# Design notebook: a nanobody against a HEAT repeat domain-containing protein from Pantoea

Target, HEAT repeat domain-containing protein (Pantoea): MGSVEDTNENALELIGSITRQILLNSPKVSKEDLINALNKLSRDTDDWYVKAACLRALQMLKNRLH

Starting nanobody, the first parent sequence: QVQLQESGGGLVQAGGSLRLSCAASGTTLGNKRVGWYRQAPGKEREFVATIASFNVKVYADSVKGRFTISRDNAKNTVYLQMNSLKPEDTAVYYCAVAVGRRSRSPDDYDYWGQGTQVTVSS

Structure prediction before any mutation:
Amino acid sequence: MGSVEDTNENALELIGSITRQILLNSPKVSKEDLINALNKLSRDTDDWYVKAACLRALQMLKNRLH
Amino acid sequence: QVQLQESGGGLVQAGGSLRLSCAASGTTLGNKRVGWYRQAPGKEREFVATIASFNVKVYADSVKGRFTISRDNAKNTVYLQMNSLKPEDTAVYYCAVAVGRRSRSPDDYDYWGQGTQVTVSS
Repeated sequence: MGSVEDTNENALELIGSITRQILLNSPKVSKEDLINALNKLSRDTDDWYVKAACLRALQMLKNRLH
Repeated sequence: QVQLQESGGGLVQAGGSLRLSCAASGTTLGNKRVGWYRQAPGKEREFVATIASFNVKVYADSVKGRFTISRDNAKNTVYLQMNSLKPEDTAVYYCAVAVGRRSRSPDDYDYWGQGTQVTVSS
């Protein structure tokens, strides 16, 4: 029942949260690090809303490829 | 034993604001999915808002832009900030938590609070 606006906001929040988590153990965060973490979370989560946010975040990071 | 206690309800004039709290004991709310629901007399319980892991939030269309769900893990509490209240927001508000780790329906929760009354006068 979430809107596109909710999904976009959740995706940005998720990217920020994962970035912060990676920085706890590394001095840098690459785009590839974020993509790998999001793919893992998408596979591992049992929460429908979190999975939707992951998939949207992946879309944003990949910048619509053609 | 898991218990949820809602508070912060009351009587308010239209256009006013209230902040509801859902405090938990017997479990940590942490990254768990917590939802707010409401039920007006003679109506079915309806979804208001949910906060899930990683601060993922979803709102019912009727409250989007007016209500904000948040969590304070240090206080083991989830909040519902309700602004620009309307008479149709009058209901008993319930919080609920899902503690299981299996995939579930978005509306499937393990524990519910007893509710707090919100009354919005015109």

Every structure and every binding effect in this notebook was computed, and none was measured. Residues are numbered sequentially along each chain.

## 1. A52K

A52K: predicted binding deteriorated versus the parent sequence, so A52 stayed. This CDR2 residue sat close to the target's D47 and V50 without making much of either. The swap put a long, positively charged side chain near an acidic residue, which looks sensible on paper. However, the model could not place the K52 design reliably against the target, so no contacts explain the drop.

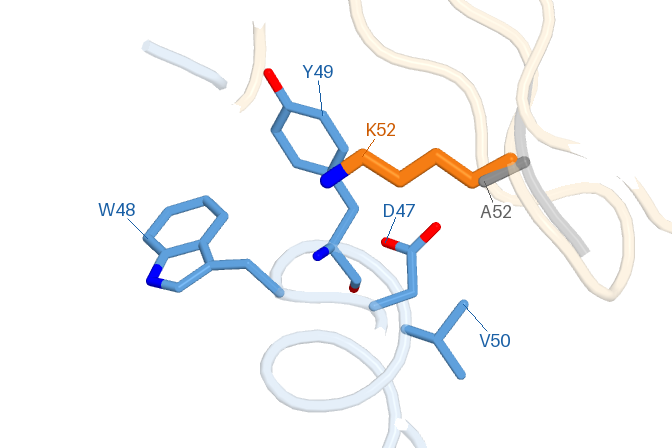
Close-up of A52K laid onto the earlier design's pose, with the old side chain in gray, the new one in orange and target residues D47, W48, Y49 and V50 in blue. The close-ups each come from a single predicted structure, whose polar contacts are dashed; the discussion ignores those that don't recur across predictions.

## 2. A52R

If A52R were made, binding to the target would probably be improved. The swap was carried forward, and R52 became part of the parent sequence. Where the alanine had only come near D47 and V50, the modelled R52 formed a salt bridge with the target's D47 and lay against Y49. The binder's K57 also gained a salt bridge with E13. In exchange, the binder's R33 lost its salt bridge with D47, and T50 lost its contact with Y49. The likely reason for the gain is that arginine joins a positive charge to a broad, flat head group, which can serve an acid and an aromatic ring together.

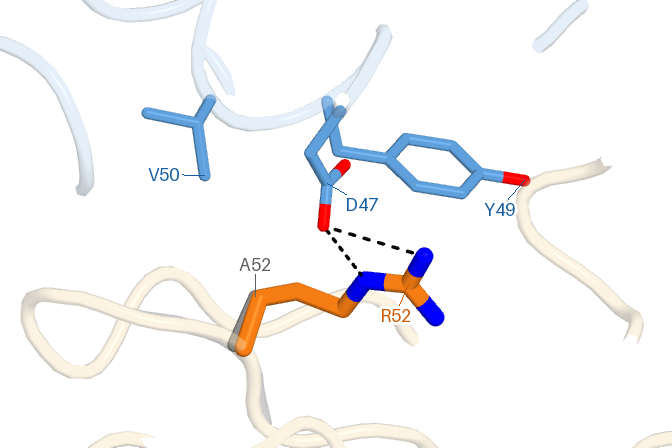
Close-up of A52R with target residues D47, Y49 and V50.

## 3. V56L

With V56L introduced, the predicted verdict for binding was no real change, and V56 was kept. In the parent sequence this CDR2 valine touched the target's N10, Y49 and V50. The longer leucine held N10 and V50 but let go of Y49. Elsewhere, the binder's R33 came up against D47 and P106 against W48, while K57 lost its salt bridge with E13. Leucine is as greasy as valine and only a little larger, so a near-even trade of contacts is a reasonable reading.

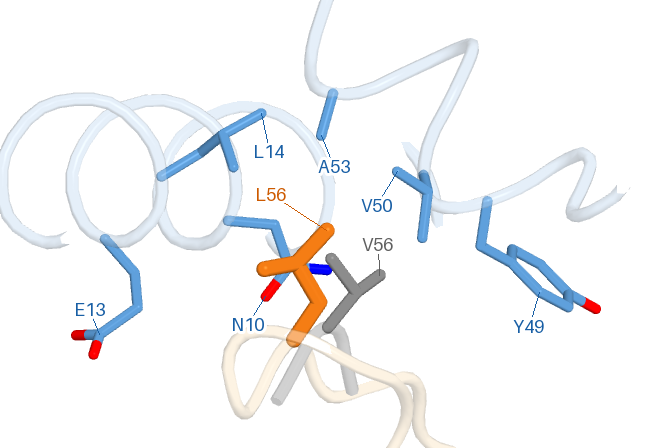
Close-up of V56L with target residues N10, E13, L14, Y49, V50 and A53.

## 4. R102G

R102G: predicted binding held about steady versus the parent sequence, and R102 was retained. This CDR3 arginine came near the target's D46 but made little of it. Glycine has no side chain to offer, yet the backbone of G102 was modelled in a hydrogen bond to D46. The arginine side chain was probably contributing little here, despite having an acidic neighbor.

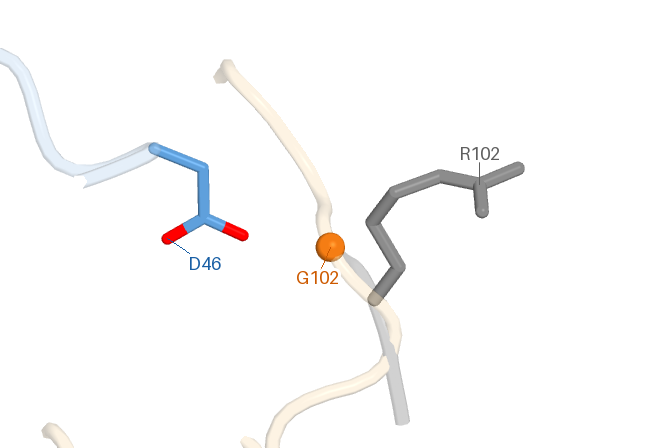
Close-up of R102G with target residue D46.

## 5. V56Y

If V56Y were made, binding would probably be badly compromised, and the design was dropped. V56 rested against the target's N10, Y49 and V50. With tyrosine in its place, the model found no dependable arrangement of the two proteins, so the new contacts cannot be read. Size is the simplest suspect: a bulky ring may not fit where a compact valine did.

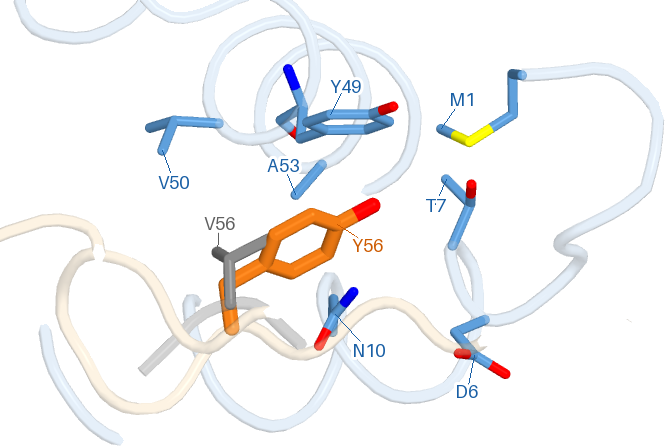
Close-up of V56Y laid onto the earlier design's pose, with target residues M1, D6, T7, N10, Y49, V50 and A53.

## 6. V56P

With V56P introduced, the predicted verdict for binding was severe impairment, and the parent sequence stood. The valine's contacts with the target's N10, Y49 and V50 were again the ones at stake, and again the complex could not be modelled with confidence. Proline is not bulky, so size is a poor explanation this time. Its ring stiffens the backbone, which may have disturbed the shape of CDR2.

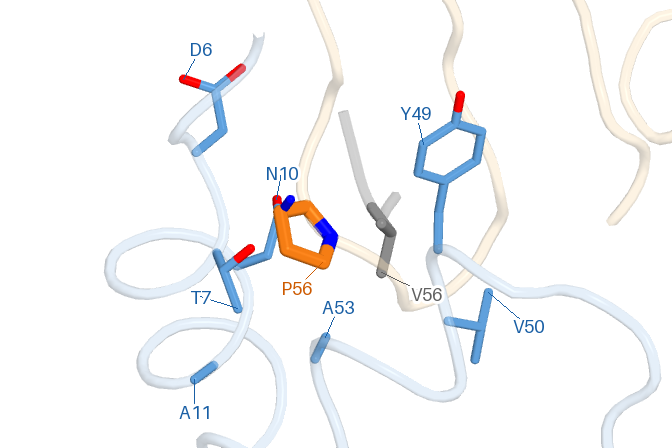
Close-up of V56P laid onto the earlier design's pose, with target residues D6, T7, N10, A11, Y49, V50 and A53.

## 7. Y59M

Y59M: predicted binding was about level with the parent sequence, and Y59 stayed. The binder's Y59, at the end of CDR2, met the target through its backbone, which hydrogen-bonded to D6. M59 lost that bond and merely came near M1 and D6. Since the tyrosine ring had no listed role at the interface, its replacement by a flexible, greasy side chain plausibly cost little.

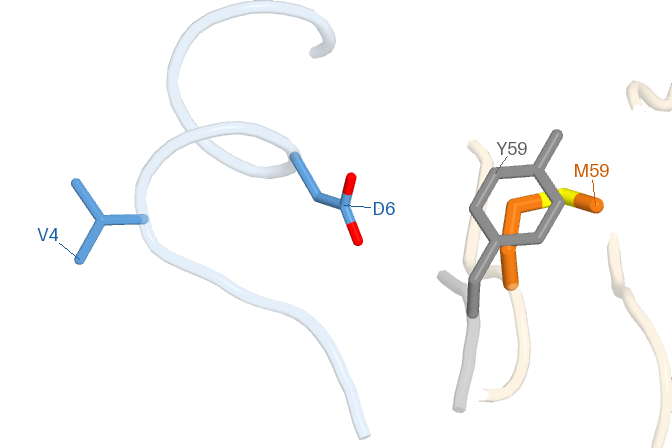
Close-up of Y59M with target residues V4 and D6.

## 8. R52N, V56F and P106K

If R52N, V56F and P106K were made together, binding would probably be badly compromised. None was carried forward. The parent's R52 had paired with the target's D47 and touched Y49, V56 had covered N10, Y49 and V50, and CDR3's P106 had rested on Y49. The altered complex had no trustworthy pose, so the fate of those contacts is unknown. Losing the positive charge at 52 may have hurt, but the three swaps came together and the blame cannot be divided.

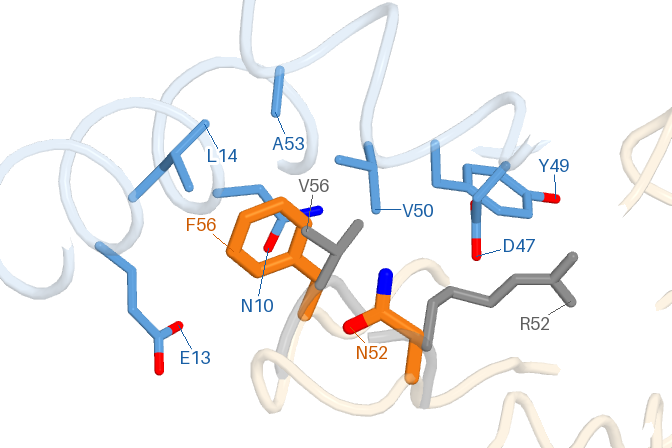
Close-up of V56F and R52N with target residues N10, E13, L14, D47, Y49, V50 and A53.

## 9. R52K, V56N and Y59R

With R52K, V56N and Y59R introduced together, the predicted verdict for binding was severe impairment, and the parent sequence was unchanged. K52 kept the positive charge facing the target's D47, while N56 put a polar group where valine had met N10, Y49 and V50. R59 replaced a residue whose backbone had bonded to D6. Once more the model settled on no reliable pose. Polarity at 56 is one possible cause, though nothing here separates it from the other two swaps.

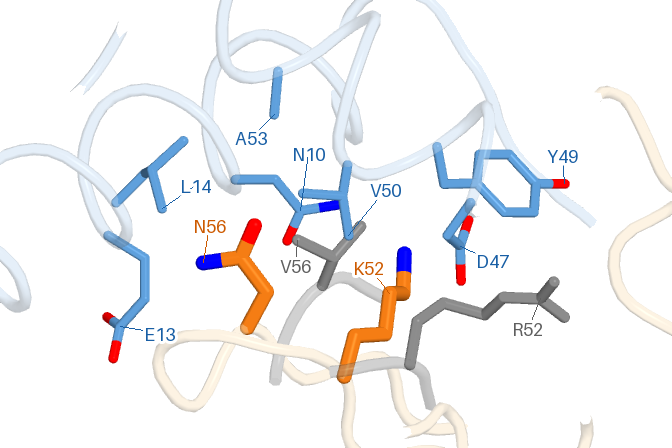
Close-up of V56N and R52K with target residues N10, E13, L14, D47, Y49, V50 and A53.

## 10. F54P

F54P: predicted binding deteriorated sharply versus the parent sequence, and F54 was kept. This CDR2 phenylalanine lay against two greasy target residues, L14 and L41. The proline design could not be placed with confidence. Proline offers a much smaller surface than phenylalanine and no aromatic ring, so lost greasy contact is a plausible cause, perhaps along with a stiffened loop.

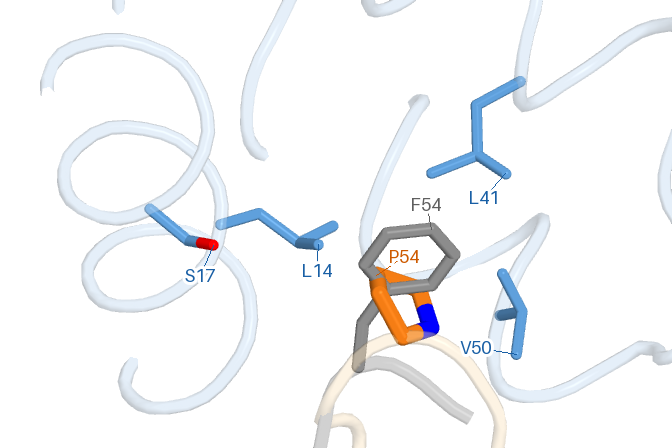
Close-up of F54P with target residues L14, S17, L41 and V50.

## 11. S53Y

If S53Y were made, binding would probably be compromised, and S53 stayed. The small CDR2 serine had only come near the target's V50, and the far larger tyrosine did no more than that. The contacts are silent on why the design fell back. A big side chain that finds no partner may simply be a burden at this spot.

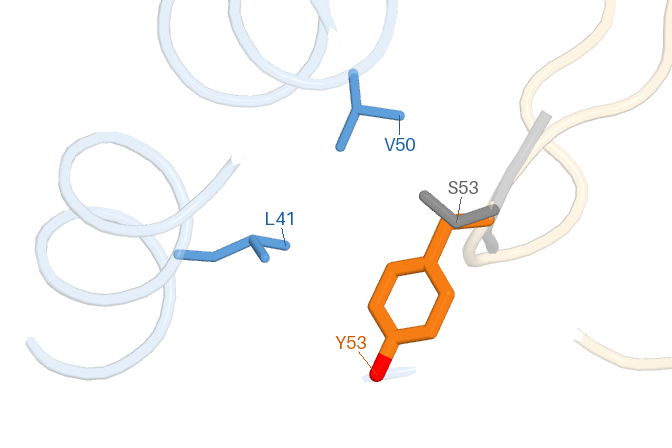
Close-up of S53Y with target residues L41 and V50.

## 12. R52D, S53L and V58T

With R52D, S53L and V58T introduced together, the predicted verdict for binding was severe impairment. All three were discarded. R52 had held the target's D47 and touched Y49, S53 had sat near V50, and V58 had rested on Y49. No reliable pose emerged for the new design. D52 would set a negative charge near the negative D47, a likely source of repulsion, but the other two swaps may also have contributed.

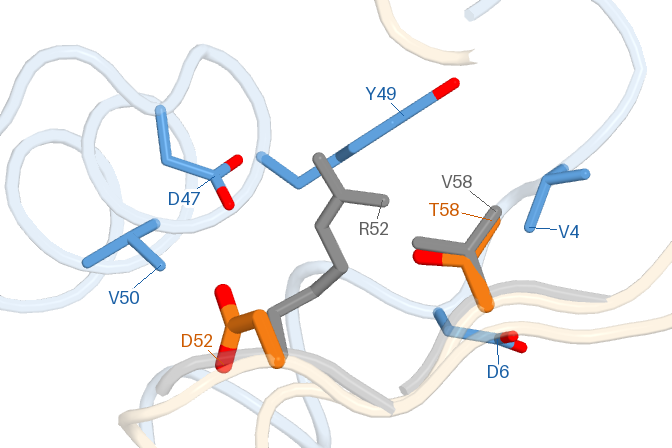
Close-up of V58T and R52D laid onto the earlier design's pose, with target residues V4, D6, D47, Y49 and V50.

## 13. G30S, R33P and F54Y

G30S, R33P and F54Y: together, predicted binding improved over the parent sequence, and all three were carried forward. In CDR1, position 30 had no steady contact with the target before or after, and position 33 stayed merely close to D47. In CDR2, Y54 kept the phenylalanine's contacts with L14 and L41. Elsewhere, the binder's T50 regained Y49 and K64 settled against D6, while K57 lost its salt bridge with E13. Tyrosine's ring probably let it stand in for phenylalanine, but the gain belongs to the group, since no swap was tested alone.

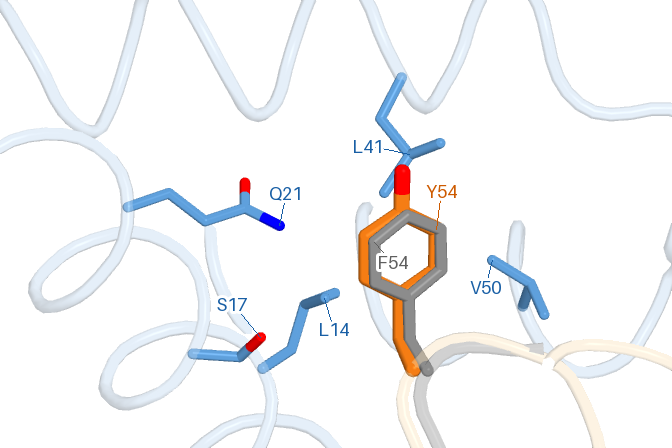
Close-up of F54Y with target residues L14, S17, Q21, L41 and V50.

## 14. P106E

If P106E were made, binding would probably be left about where it was, so P106 remained. The CDR3 proline had touched the target's W48 and Y49. E106 held on to Y49 but lost W48, and the binder's T50 lost its own contact with Y49. The predicted balance barely moved, which suggests that the contact with W48 carried little weight.

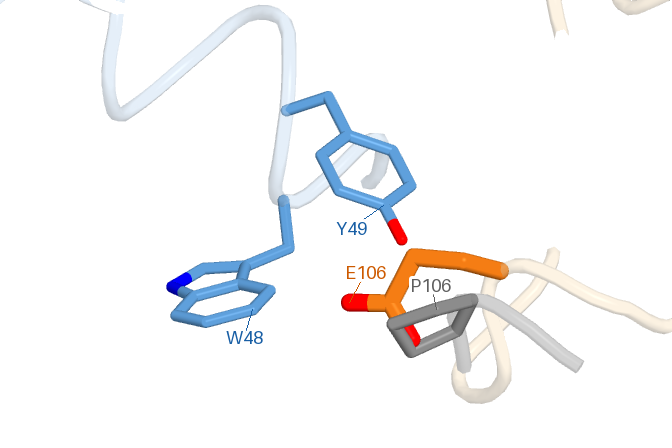
Close-up of P106E with target residues W48 and Y49.

## 15. R52K

With R52K introduced, the predicted verdict for binding was severe impairment, and R52 was kept. Locally this is surprising: K52 preserved the salt bridge with the target's D47 and the contact with Y49, and added V50. The whole pose shifted, however. The binder's Y54 picked up S17, while T50 lost Y49, and K64 lost its hydrogen bond to S3 and its packing against D6. Charge at 52 was evidently not enough in the model, and lysine's slimmer head group may not have supported the same pose.

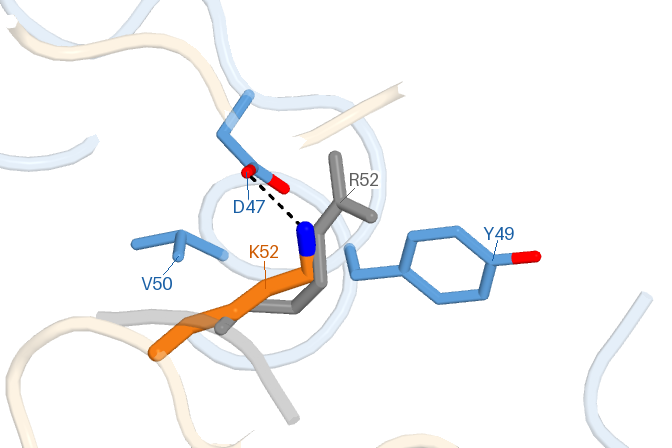
Close-up of R52K with target residues D47, Y49 and V50.

## 16. V56Q, V58L and Y59K

V56Q, V58L and Y59K: together, predicted binding deteriorated sharply versus the parent sequence, and none was kept. The Q56 side chain hydrogen-bonded to the backbone of the target's N10 and still touched N10 and V50, but not Y49. L58 kept Y49 and added G2. K59 lost the backbone hydrogen bond to D6 and only hovered near M1, G2 and D6. The binder's T50 and K64 also lost contacts, with Y49 and D6 respectively. A polar side chain beside V50 may be a poor match, but the swaps cannot be told apart.

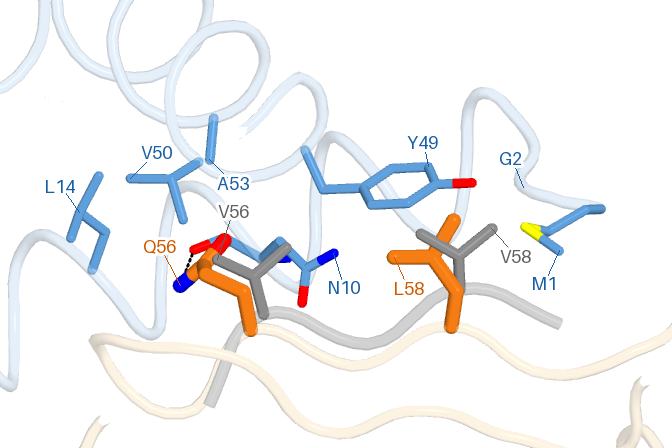
Close-up of V56Q and V58L with target residues M1, G2, N10, L14, Y49, V50 and A53.

## 17. S53V

If S53V were made, binding would probably be compromised, and S53 held its place. V53 did make firmer contact with the target's V50 than the serine had, one greasy side chain against another. The prediction still went down, and the listed contacts do not show why.

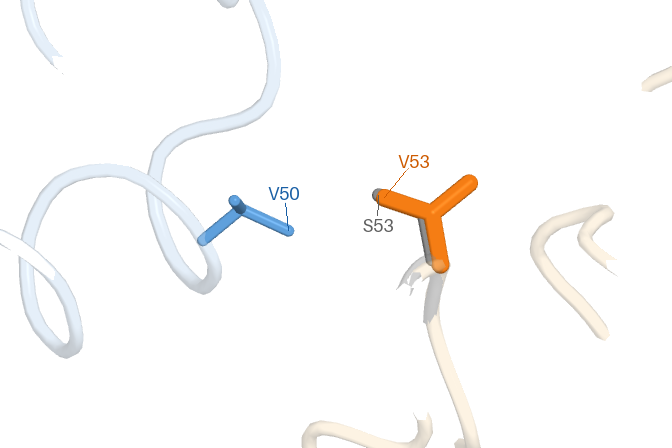
Close-up of S53V with target residue V50.

## 18. V56L

With V56L introduced into the current parent sequence, now carrying S30, P33 and Y54, the predicted verdict for binding was improvement. L56 was carried forward. It kept the target's N10 and V50, gained E13 and gave up Y49. The binder's Y54 also reached V50, while K64 lost its packing against D6. The same swap had made little difference in design 3, so its value seems to depend on its surroundings. Leucine's extra length may have paid off better beside the new neighbors.

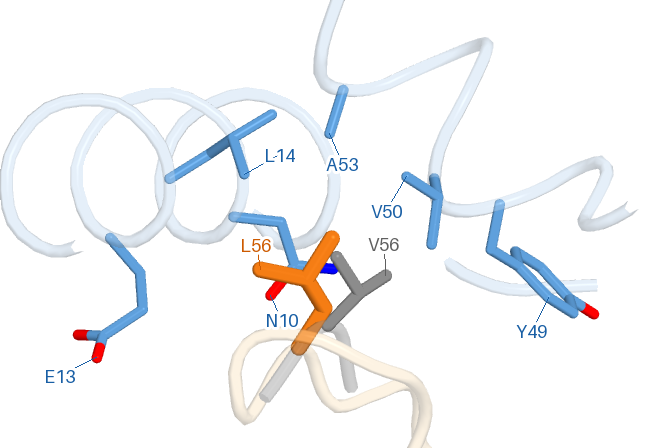
Close-up of V56L with target residues N10, E13, L14, Y49, V50 and A53.

## 19. R52A, S53A and L56V

R52A, S53A and L56V: together, predicted binding deteriorated sharply versus the parent sequence, which stayed as it was. A52 only came near the target's D47 and V50, so the salt bridge with D47 and the contact with Y49 were gone. A53 sat near V50 much as the serine had. V56 recovered Y49 but lost E13, and the binder's P106 lost W48. The missing charge pair is a likely contributor, though its share cannot be isolated.

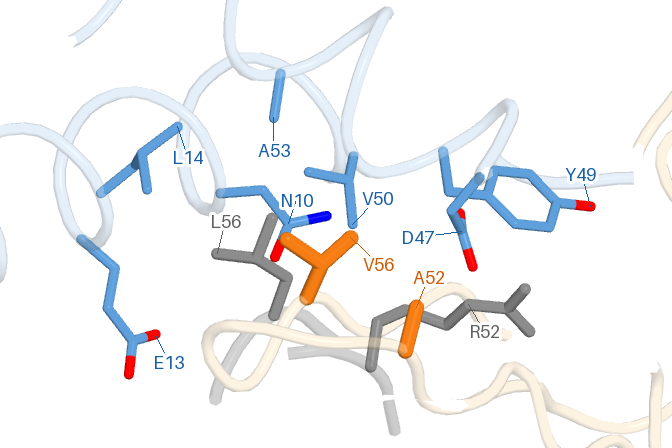
Close-up of L56V and R52A with target residues N10, E13, L14, D47, Y49, V50 and A53.

## The final design

The best design was the parent sequence left standing after design 19. It carries G30S, R33P, A52R, F54Y and V56L, and was predicted to bind far better than the starting nanobody. Its modelled interface is only moderately confident.

Final nanobody: QVQLQESGGGLVQAGGSLRLSCAASGTTLSNKPVGWYRQAPGKEREFVATIRSYNLKVYADSVKGRFTISRDNAKNTVYLQMNSLKPEDTAVYYCAVAVGRRSRSPDDYDYWGQGTQVTVSS

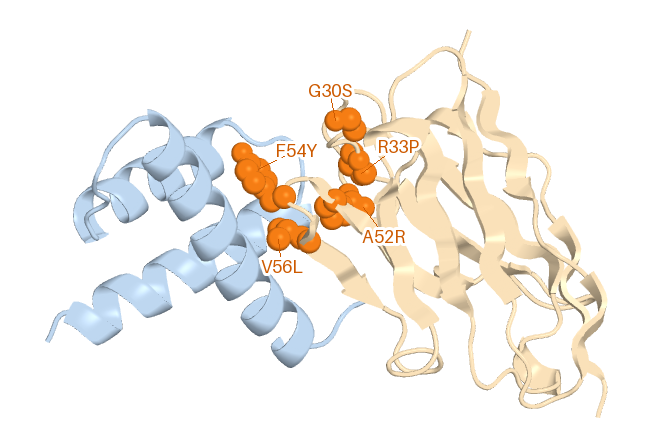
The whole final complex, with the target in pale blue, the binder in pale orange and the side chains that differ from the start as orange spheres.

## What this target wants from a binder

The predictions favor a binder that works mainly through CDR2. At position 52 they favor arginine, facing the target's D47 and Y49. Alanine and lysine both ranked lower in single swaps, so a positive charge alone does not suffice. Asparagine and aspartate appeared only in failed groups.

Position 56 favors a medium-sized, greasy side chain against N10 and V50: valine served, and leucine did better in the later background. Tyrosine and proline were heavily penalized. Phenylalanine, asparagine and glutamine also fared badly, but only alongside other swaps.

Position 54 favors an aromatic ring over L14 and L41. Phenylalanine and tyrosine both made those contacts, and proline is best avoided. Position 53 favors its small serine, as tyrosine and valine each lowered the prediction.

The backbones of K57 and Y59 bond to N10 and D6 in the final model, yet Y59M changed little, so that second bond may not be essential. V58 touches Y49, and K64 forms a salt bridge with D6. K64 was never varied, and V58 only within failed groups, so keeping both is the cautious choice.

CDR3 looks more forgiving: R102G and P106E each left the prediction about level. The CDR1 swaps G30S and R33P came in with F54Y, so their own worth remains open.